Nanobody swaps against a putative transcriptional regulator from Gammaproteobacteria

Target sequence: MSWDALRHCHSVYIFGVGSSGITALDMKHKLMRIGLRGDAVSNNHFMYMQATLLKAGDVAMGVSHSGTSPETVHSLRLARQAGATTVAITHNLGSPLCEEGRFFA

Starting nanobody, numbered sequentially along the chain: QVQLVESGGGLVQPGGSLRLSCAASGSFLDDYSYGWYRQAPGKQRELVAHIVGETSMEYADSVKGRFTISRDNAKNTVYLQMNSLKPEDTAVYYCNEVWILSYNNDYRLFTLGESWGQGTQVTVSS

Co-folded model of the target and the binder:
Amino acid sequence: MSWDALRHCHSVYIFGVGSSGITALDMKHKLMRIGLRGDAVSNNHFMYMQATLLKAGDVAMGVSHSGTSPETVHSLRLARQAGATTVAITHNLGSPLCEEGRFFA
Amino acid sequence: QVQLVESGGGLVQPGGSLRLSCAASGSFLDDYSYGWYRQAPGKQRELVAHIVGETSMEYADSVKGRFTISRDNAKNTVYLQMNSLKPEDTAVYYCNEVWILSYNNDYRLFTLGESWGQGTQVTVSS
């Protein structure tokens, strides 16, 4: 996957819990290497708070292997409602997490 | 951090068959998705087959009908059965987790991390 599509965003926040939280942290480190601002958030309280603070020009990624983690699905929904571009990162196409992905170029 | 080890490659005549194995160490979860990739000399690595869960399989057009991906979760192993092999199938074959990036009812496949195994060489030659 090419990360070049993210070069023009203001920030990238990556939500994930449990083992997907470790994945989110790894993605954060990769994005930092190419100079993108953001963070990985894996505590559900902070995930919801961060998601509602996003706006147009921000990107939220929700990471869930199953695509069904309620905390991650809800966080991505909150981010989408706040106007951020949202992307589902999962092993399971057609999962609830995928329903929250909305790209605003 | 899952380590994946490929095996089962070899030299085979056109029309022959091979079965590749991808054995996982560590966390091999039933709902994870895996793919087989190949890289011929001087070419980019390409996805040839992937499996999502236990029941969803997709194949590159060039191998459709000849290759079958499967998994045995009890053995933490993913397989690639390759039949009717052709010289153009000659490559080093790799396995890895396959992640899905999804938005707007569309998706792309990608691999996360730089953890590629050594692969297993498949050579199809008369």

All structures and binding effects here were computed, so they are plausible estimates and not measurements.

Mutant 1. G113R, in CDR3, left predicted affinity about level with the starting design, which remained the parent. G113 had only grazed target K30, and arginine found no steady partner. Binder E114 gained contact with target K30 and a salt bridge to target R33, with no net benefit.

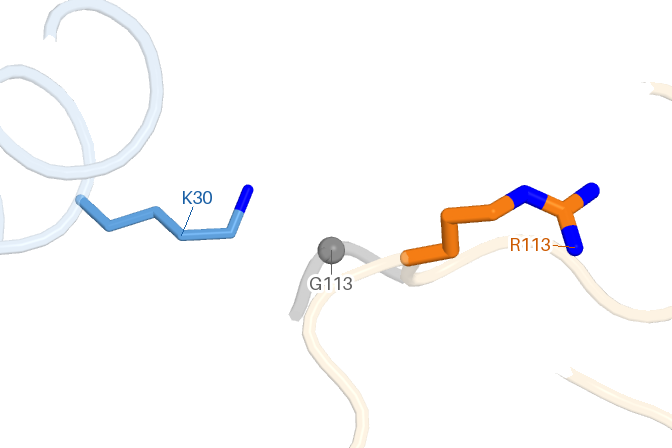
G113R beside target K30, with the old side chain gray, the new one orange and target residues blue. These views use one predicted model apiece and draw its polar contacts as dashes; the text goes by what most predictions agree on, which may be fewer bonds.

Mutant 2. D31E in CDR1, with V98P and Y107I in CDR3, was disfavored by the calculation. E31 stayed peripheral, P98 made a backbone hydrogen bond to target H91, and I107 kept tyrosine's contact with target L93. However, binder Y103 shifted away from target G101 and F103, and binder N104 lost its hydrogen bond to the F103 backbone. Loosening this end of CDR3 may have outweighed the gains.

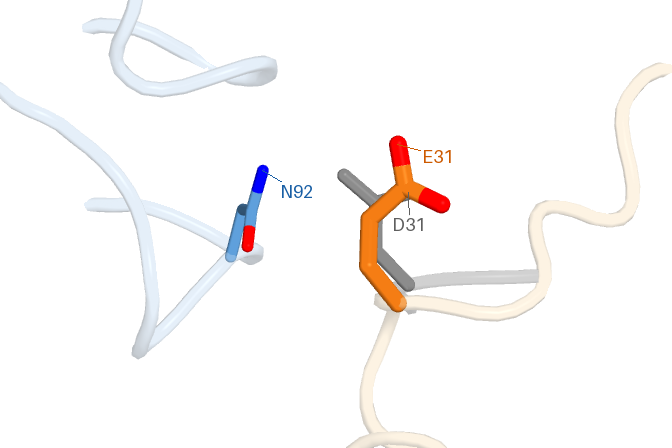
D31E near target N92, with the old binder laid onto the new pose.

Mutant 3. With S33E in CDR1 and W99M and L112H in CDR3, predicted affinity fell sharply. No reliable binding arrangement emerged. In the parent, S33 hydrogen-bonded to the target H91 backbone, W99 nestled among target T23, V63, H65, I89, T90 and H91, and L112 lay against helical T23, M27 and K30. Losing the broad indole seemed costly, but the swaps could not be separated.

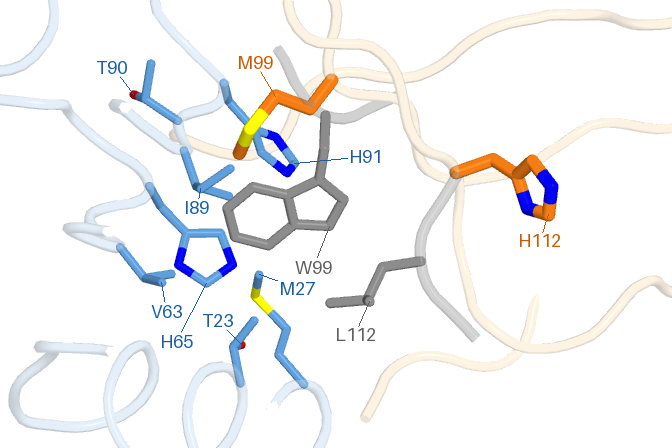
W99M and L112H laid onto the parent's pose, with target T23, M27, V63, H65, I89, T90 and H91.

Mutant 4. The CDR3 swaps S102D, N104I and Y107R were expected to give a much weaker binder. The model could not place it with confidence. Binder S102 and N104 had paired their backbones with target A88 and G101, while Y107 covered target L93. New charges near nonpolar surface, or the loss of the polar N104 side chain, may have been responsible.

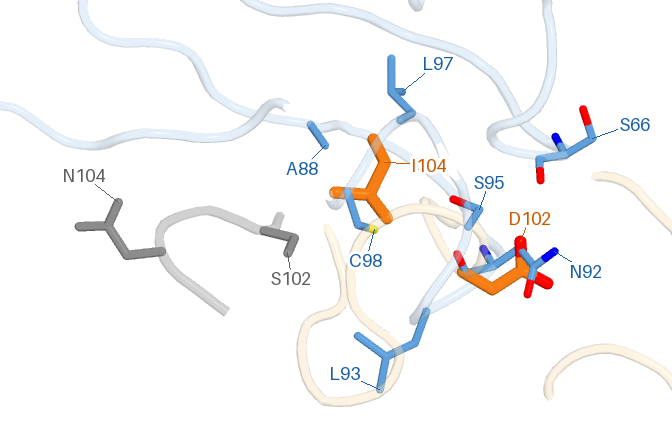
N104I and S102D laid onto the parent's pose, with target S66, A88, N92, L93, S95, L97 and C98.

Mutant 5. S102Q alone was strongly disfavored by the calculation. The docking became uncertain. Serine had sat against target C98 while its backbone bonded to target A88. Glutamine offers the same backbone groups, so its long, flexible side chain presumably suited this spot poorly.

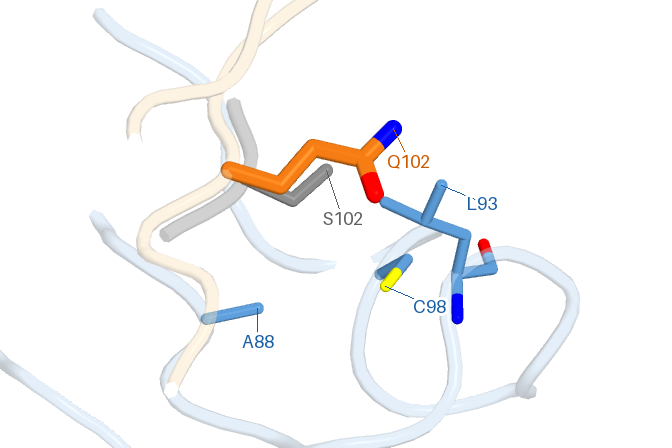
S102Q with target A88, L93 and C98.

Mutant 6. Predicted affinity rose with Y32S and S33N in CDR1 and F110S in CDR3, and this mutant became the parent. Y32 had leaned against target H65 and H91, whereas S32 hydrogen-bonded to H65. N33 kept the bond to the H91 backbone and added one from its own backbone. S110 gave up target I89, but binder L112 took over that contact, and binder E114 formed a salt bridge with target R33. Better polar pairing with the histidines plausibly helped, though no swap was tested alone.

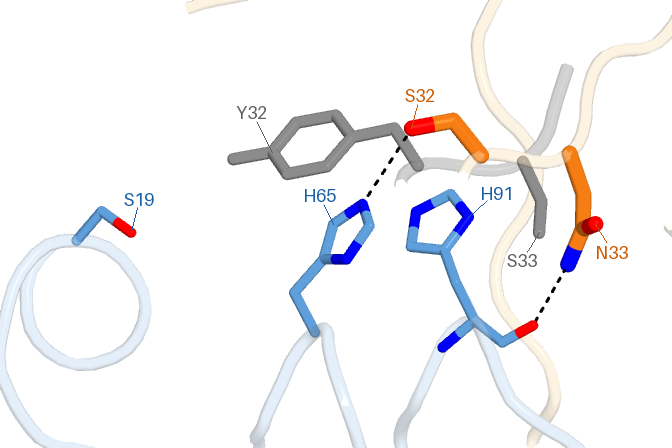
Y32S and S33N with target S19, H65 and H91.

Mutant 7. W99Y, I100F and G113N, all in CDR3, lowered predicted affinity greatly against the new parent. Y99 retained target I89, T90 and H91 but no longer reached T23, V63 or H65. F100 kept isoleucine's backbone bond to target T90, N113 remained marginal, and binder E114 lost its salt bridge. An underfilled tryptophan site was a likely contributor.

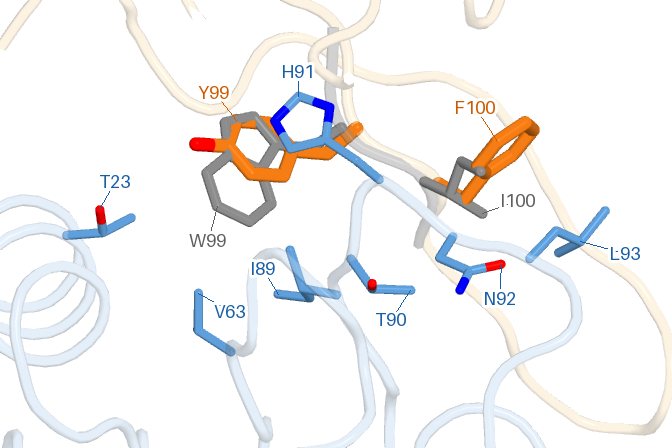
W99Y and I100F with target T23, V63, I89, T90, H91, N92 and L93.

Mutant 8. Combining D31Q, W99Y and Y107W was expected to yield a far weaker binder. Q31 only brushed target H65, which D31 had rested against, and W107 still met target L93. Y99 again fell short of target V63 and H65. That recurring loss suggested that a single ring could not replace the indole, although other swaps accompanied it both times.

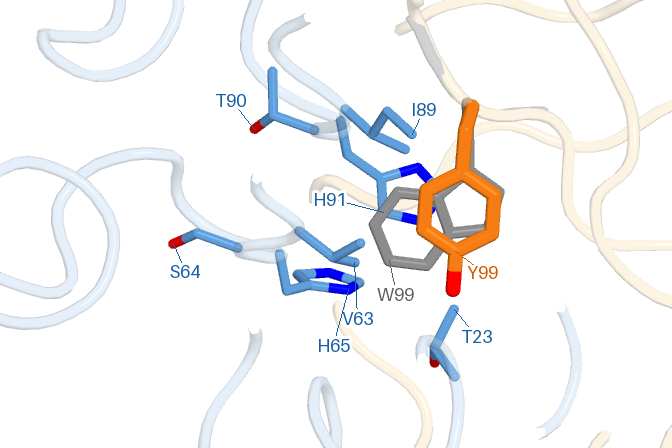
W99Y with target T23, V63, S64, H65, I89, T90 and H91.

Mutant 9. The calculation heavily disfavored S32Y, S102H and Y107I together. Y32 traded the hydrogen bond to target H65 for ring contact, and I107 stayed on target L93. H102 kept the bond to target A88 and reached further, to L93, R102 and the C98 backbone, so bulk here did not always prevent docking. Yet binder L101, Y103 and N104 slipped from target V87, G101 and R102, respectively, perhaps displaced by the histidine.

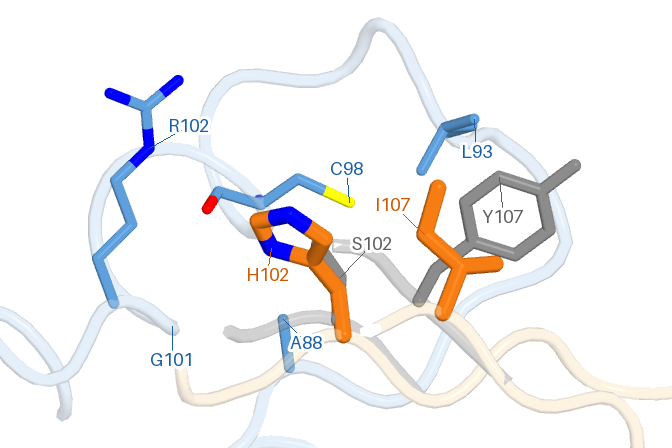
S102H and Y107I with target A88, L93, C98, G101 and R102.

Mutant 10. Y107L by itself made predicted affinity fall. Both side chains touched target L93, so that contact did not explain the result. Binder Y103 exchanged its packing against target G101 for a backbone bond, while binder N104 lost target R102 and its bond to the F103 backbone. Tyrosine may have helped hold this stretch of CDR3 in shape.

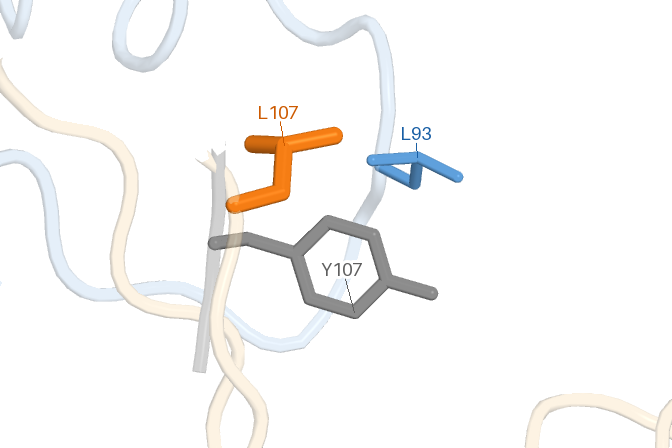
Y107L beside target L93.

Mutant 11. A much weaker binder was expected from S32P, N33D and S102G. No dependable complex was found. S32 and N33 had hydrogen-bonded to target H65 and H91, and proline and aspartate lack their side-chain donors. Glycine also removed the side chain that met target C98 and may have made CDR3 too flexible.

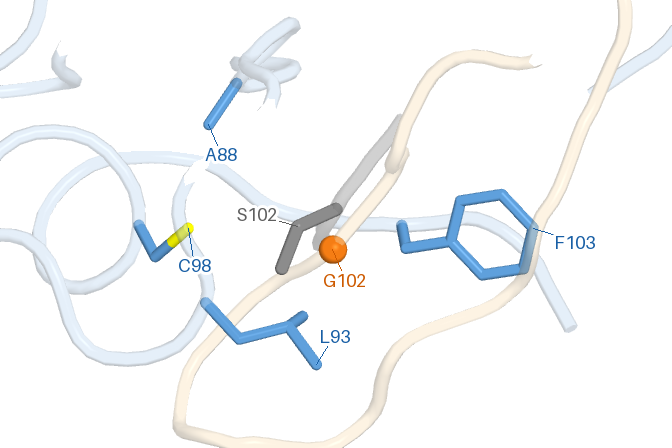
S102G with target A88, L93, C98 and F103.

Mutant 12. D31E, L101T and L112F brought a steep drop in predicted affinity. E31 loosened the contact with target H65, while F112 kept target M27 and I89 and added W3. T101 lost leucine's hold on target V87 and I89, and binder N104 lost its backbone bond to target G101. The short, polar threonine probably covered the hydrophobic strand poorly, though its share of the loss was unknown.

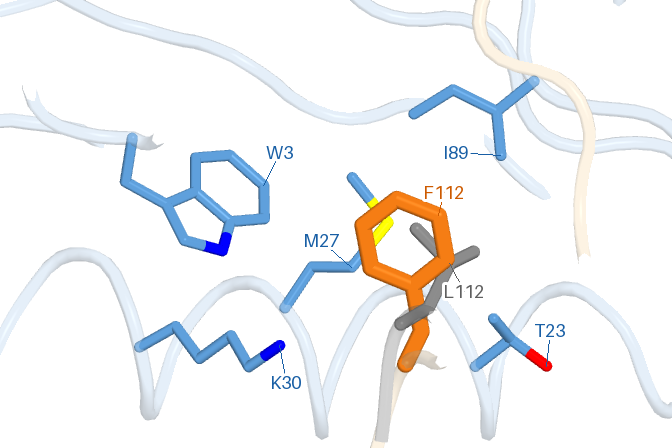
L112F with target W3, T23, M27, K30 and I89.

Mutant 13. N104Y was disfavored by the calculation. Tyrosine made backbone bonds to target G101 and F103 but lost asparagine's contact with R102. Binder E97, L101 and Y103 also let go of target H91, V87 and G101, respectively. The large ring apparently fitted this target loop at a cost to the rest of CDR3.

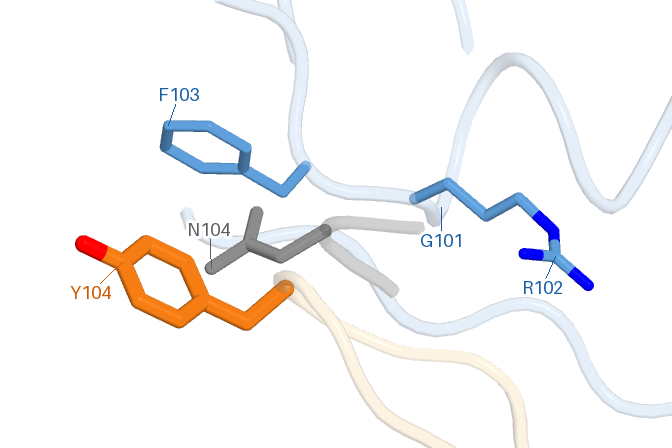
N104Y with target G101, R102 and F103.

Mutant 14. Predicted affinity was essentially unchanged by D31N, I100V and Y103L, and the parent was kept. N31 only skimmed target H65. V100 preserved the backbone bond to target T90 and contact with L93, but lost H91. L103 retained target G101 and F103 and added M1, W3 and R102, while binder E114 lost its salt bridge. Gains and losses may have cancelled.

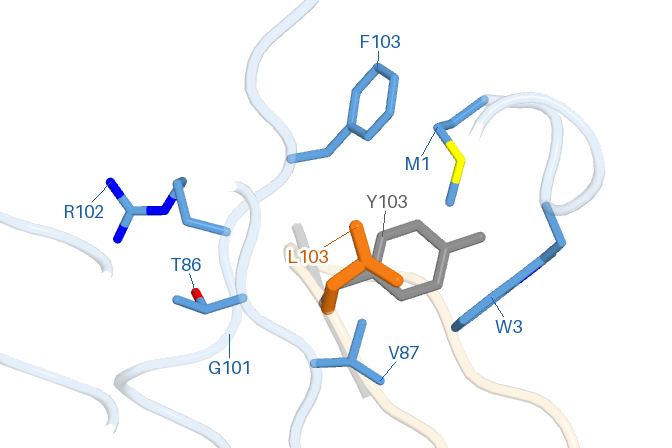
Y103L with target M1, W3, T86, V87, G101, R102 and F103.

Mutant 15. L101P, N104D and E114V were expected to make a far weaker binder. Its position on the target was unresolved. In the parent, L101 covered target V87 and I89, N104 bonded to target G101 and F103, and E114 paired with target R33. Proline could have distorted the backbone running along the target strand, and valine could not form a salt bridge, but no single cause was isolated.

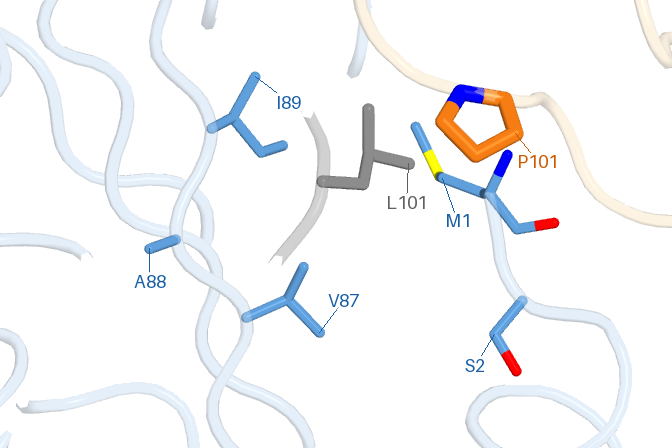
L101P laid onto the parent's pose, with target M1, S2, V87, A88 and I89.

Mutant 16. With D31Y, N104D and L112A, predicted affinity plunged. Again no credible docking was obtained. D31 had met target H65, N104 the target G101 loop, and L112 target M27 and I89. Alanine may have left that hydrophobic patch uncovered, although tyrosine's bulk or the new charge could also have mattered.

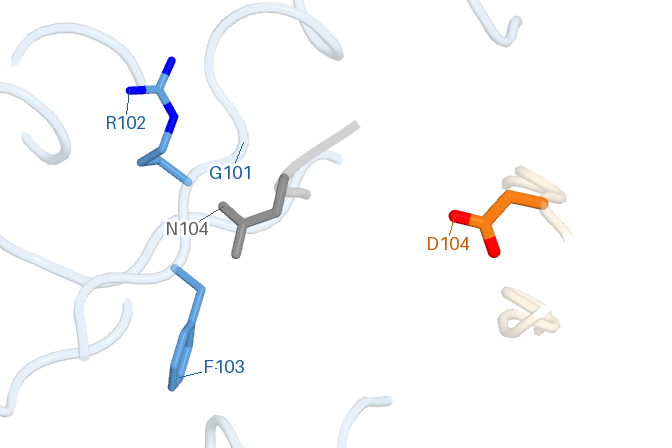
N104D laid onto the parent's pose, with target G101, R102 and F103.

Mutant 17. N104D alone was expected to give a stronger binder, and this mutant became the parent. Aspartate preserved asparagine's contacts with target G101, R102 and F103, while binder Y103 gained target R102 and binder F28 gained target H65. A negative charge of similar shape plausibly suited the nearby arginine, though no salt bridge was seen. The losses in mutants 15 and 16 therefore probably involved their other swaps.

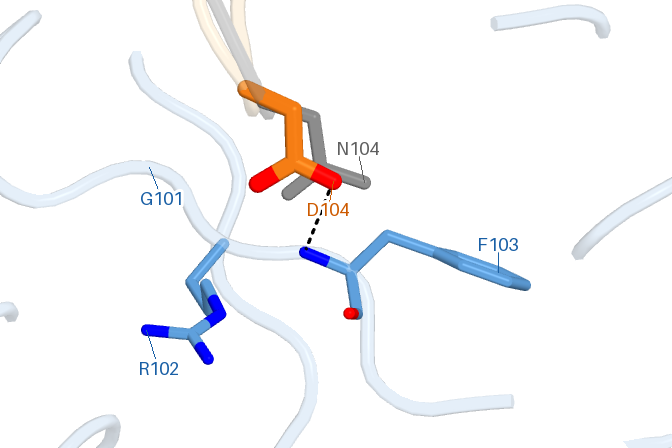
N104D with target G101, R102 and F103.

Mutant 18. I100M, L101R and S102Y were strongly disfavored relative to that parent. The model settled on no trustworthy arrangement. Binder I100 and S102 had paired their backbones with target T90 and A88, with L101 covering target V87 and I89 between them. A charge over that nonpolar surface, or a ring replacing serine, could have disrupted the pairing.

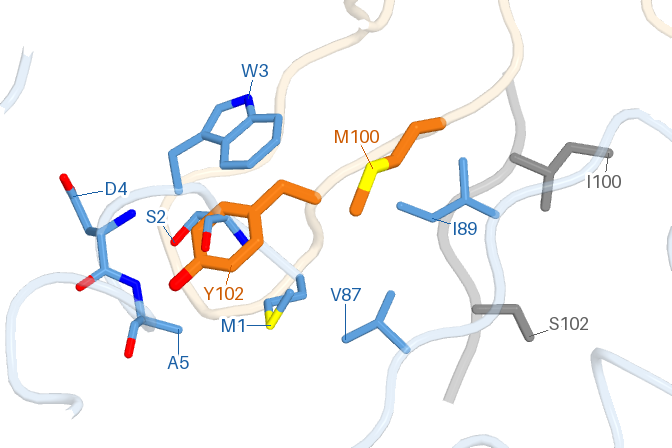
I100M and S102Y laid onto the parent's pose, with target M1, S2, W3, D4, A5, V87 and I89.

The best design overall was mutant 17, carrying Y32S, S33N, F110S and N104D. It had a confidently modelled interface and was expected to be a much stronger binder than the starting nanobody.

Final sequence: QVQLVESGGGLVQPGGSLRLSCAASGSFLDDSNYGWYRQAPGKQRELVAHIVGETSMEYADSVKGRFTISRDNAKNTVYLQMNSLKPEDTAVYYCNEVWILSYDNDYRLSTLGESWGQGTQVTVSS

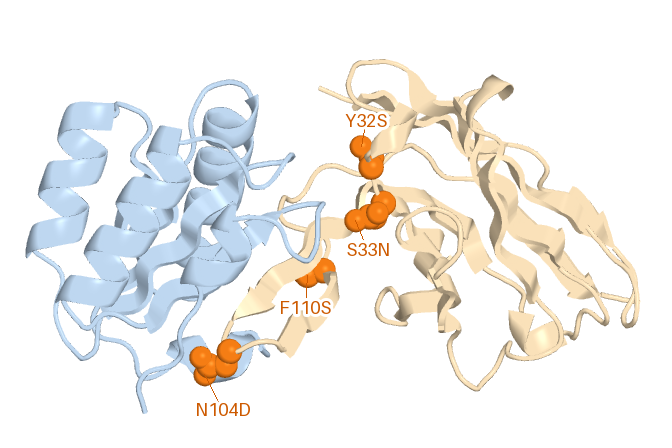
The whole final complex, with the target pale blue, the binder pale orange and side chains that differ from the start as orange spheres.

The predictions favored a CDR3 running along the target's strand, with the backbones of binder positions 100, 102 and 104 bonded to target T90, A88 and G101. They favored a broad tryptophan at binder 99, reaching target V63 and H65, and leucines at 101 and 112 over target V87, I89 and M27, although these positions were only changed in combination. Single swaps supported serine over glutamine at binder 102, tyrosine over leucine at 107, and aspartate over asparagine or tyrosine at 104, beside target R102.

In CDR1, small hydrogen-bonding residues at binder 32 and 33, facing target H65 and H91, were favored as a group with F110S. Binder E114 supplied an acidic partner for target R33. Valine at binder 100 and leucine at 103 appeared tolerable together, as did arginine at 113 on its own.

The calculations argued against replacing binder S102, shrinking W99, or putting polar residues or proline at 101. Added contacts were no guarantee of higher predicted affinity, especially when the tip of CDR3 loosened its hold on target G101, R102 and F103.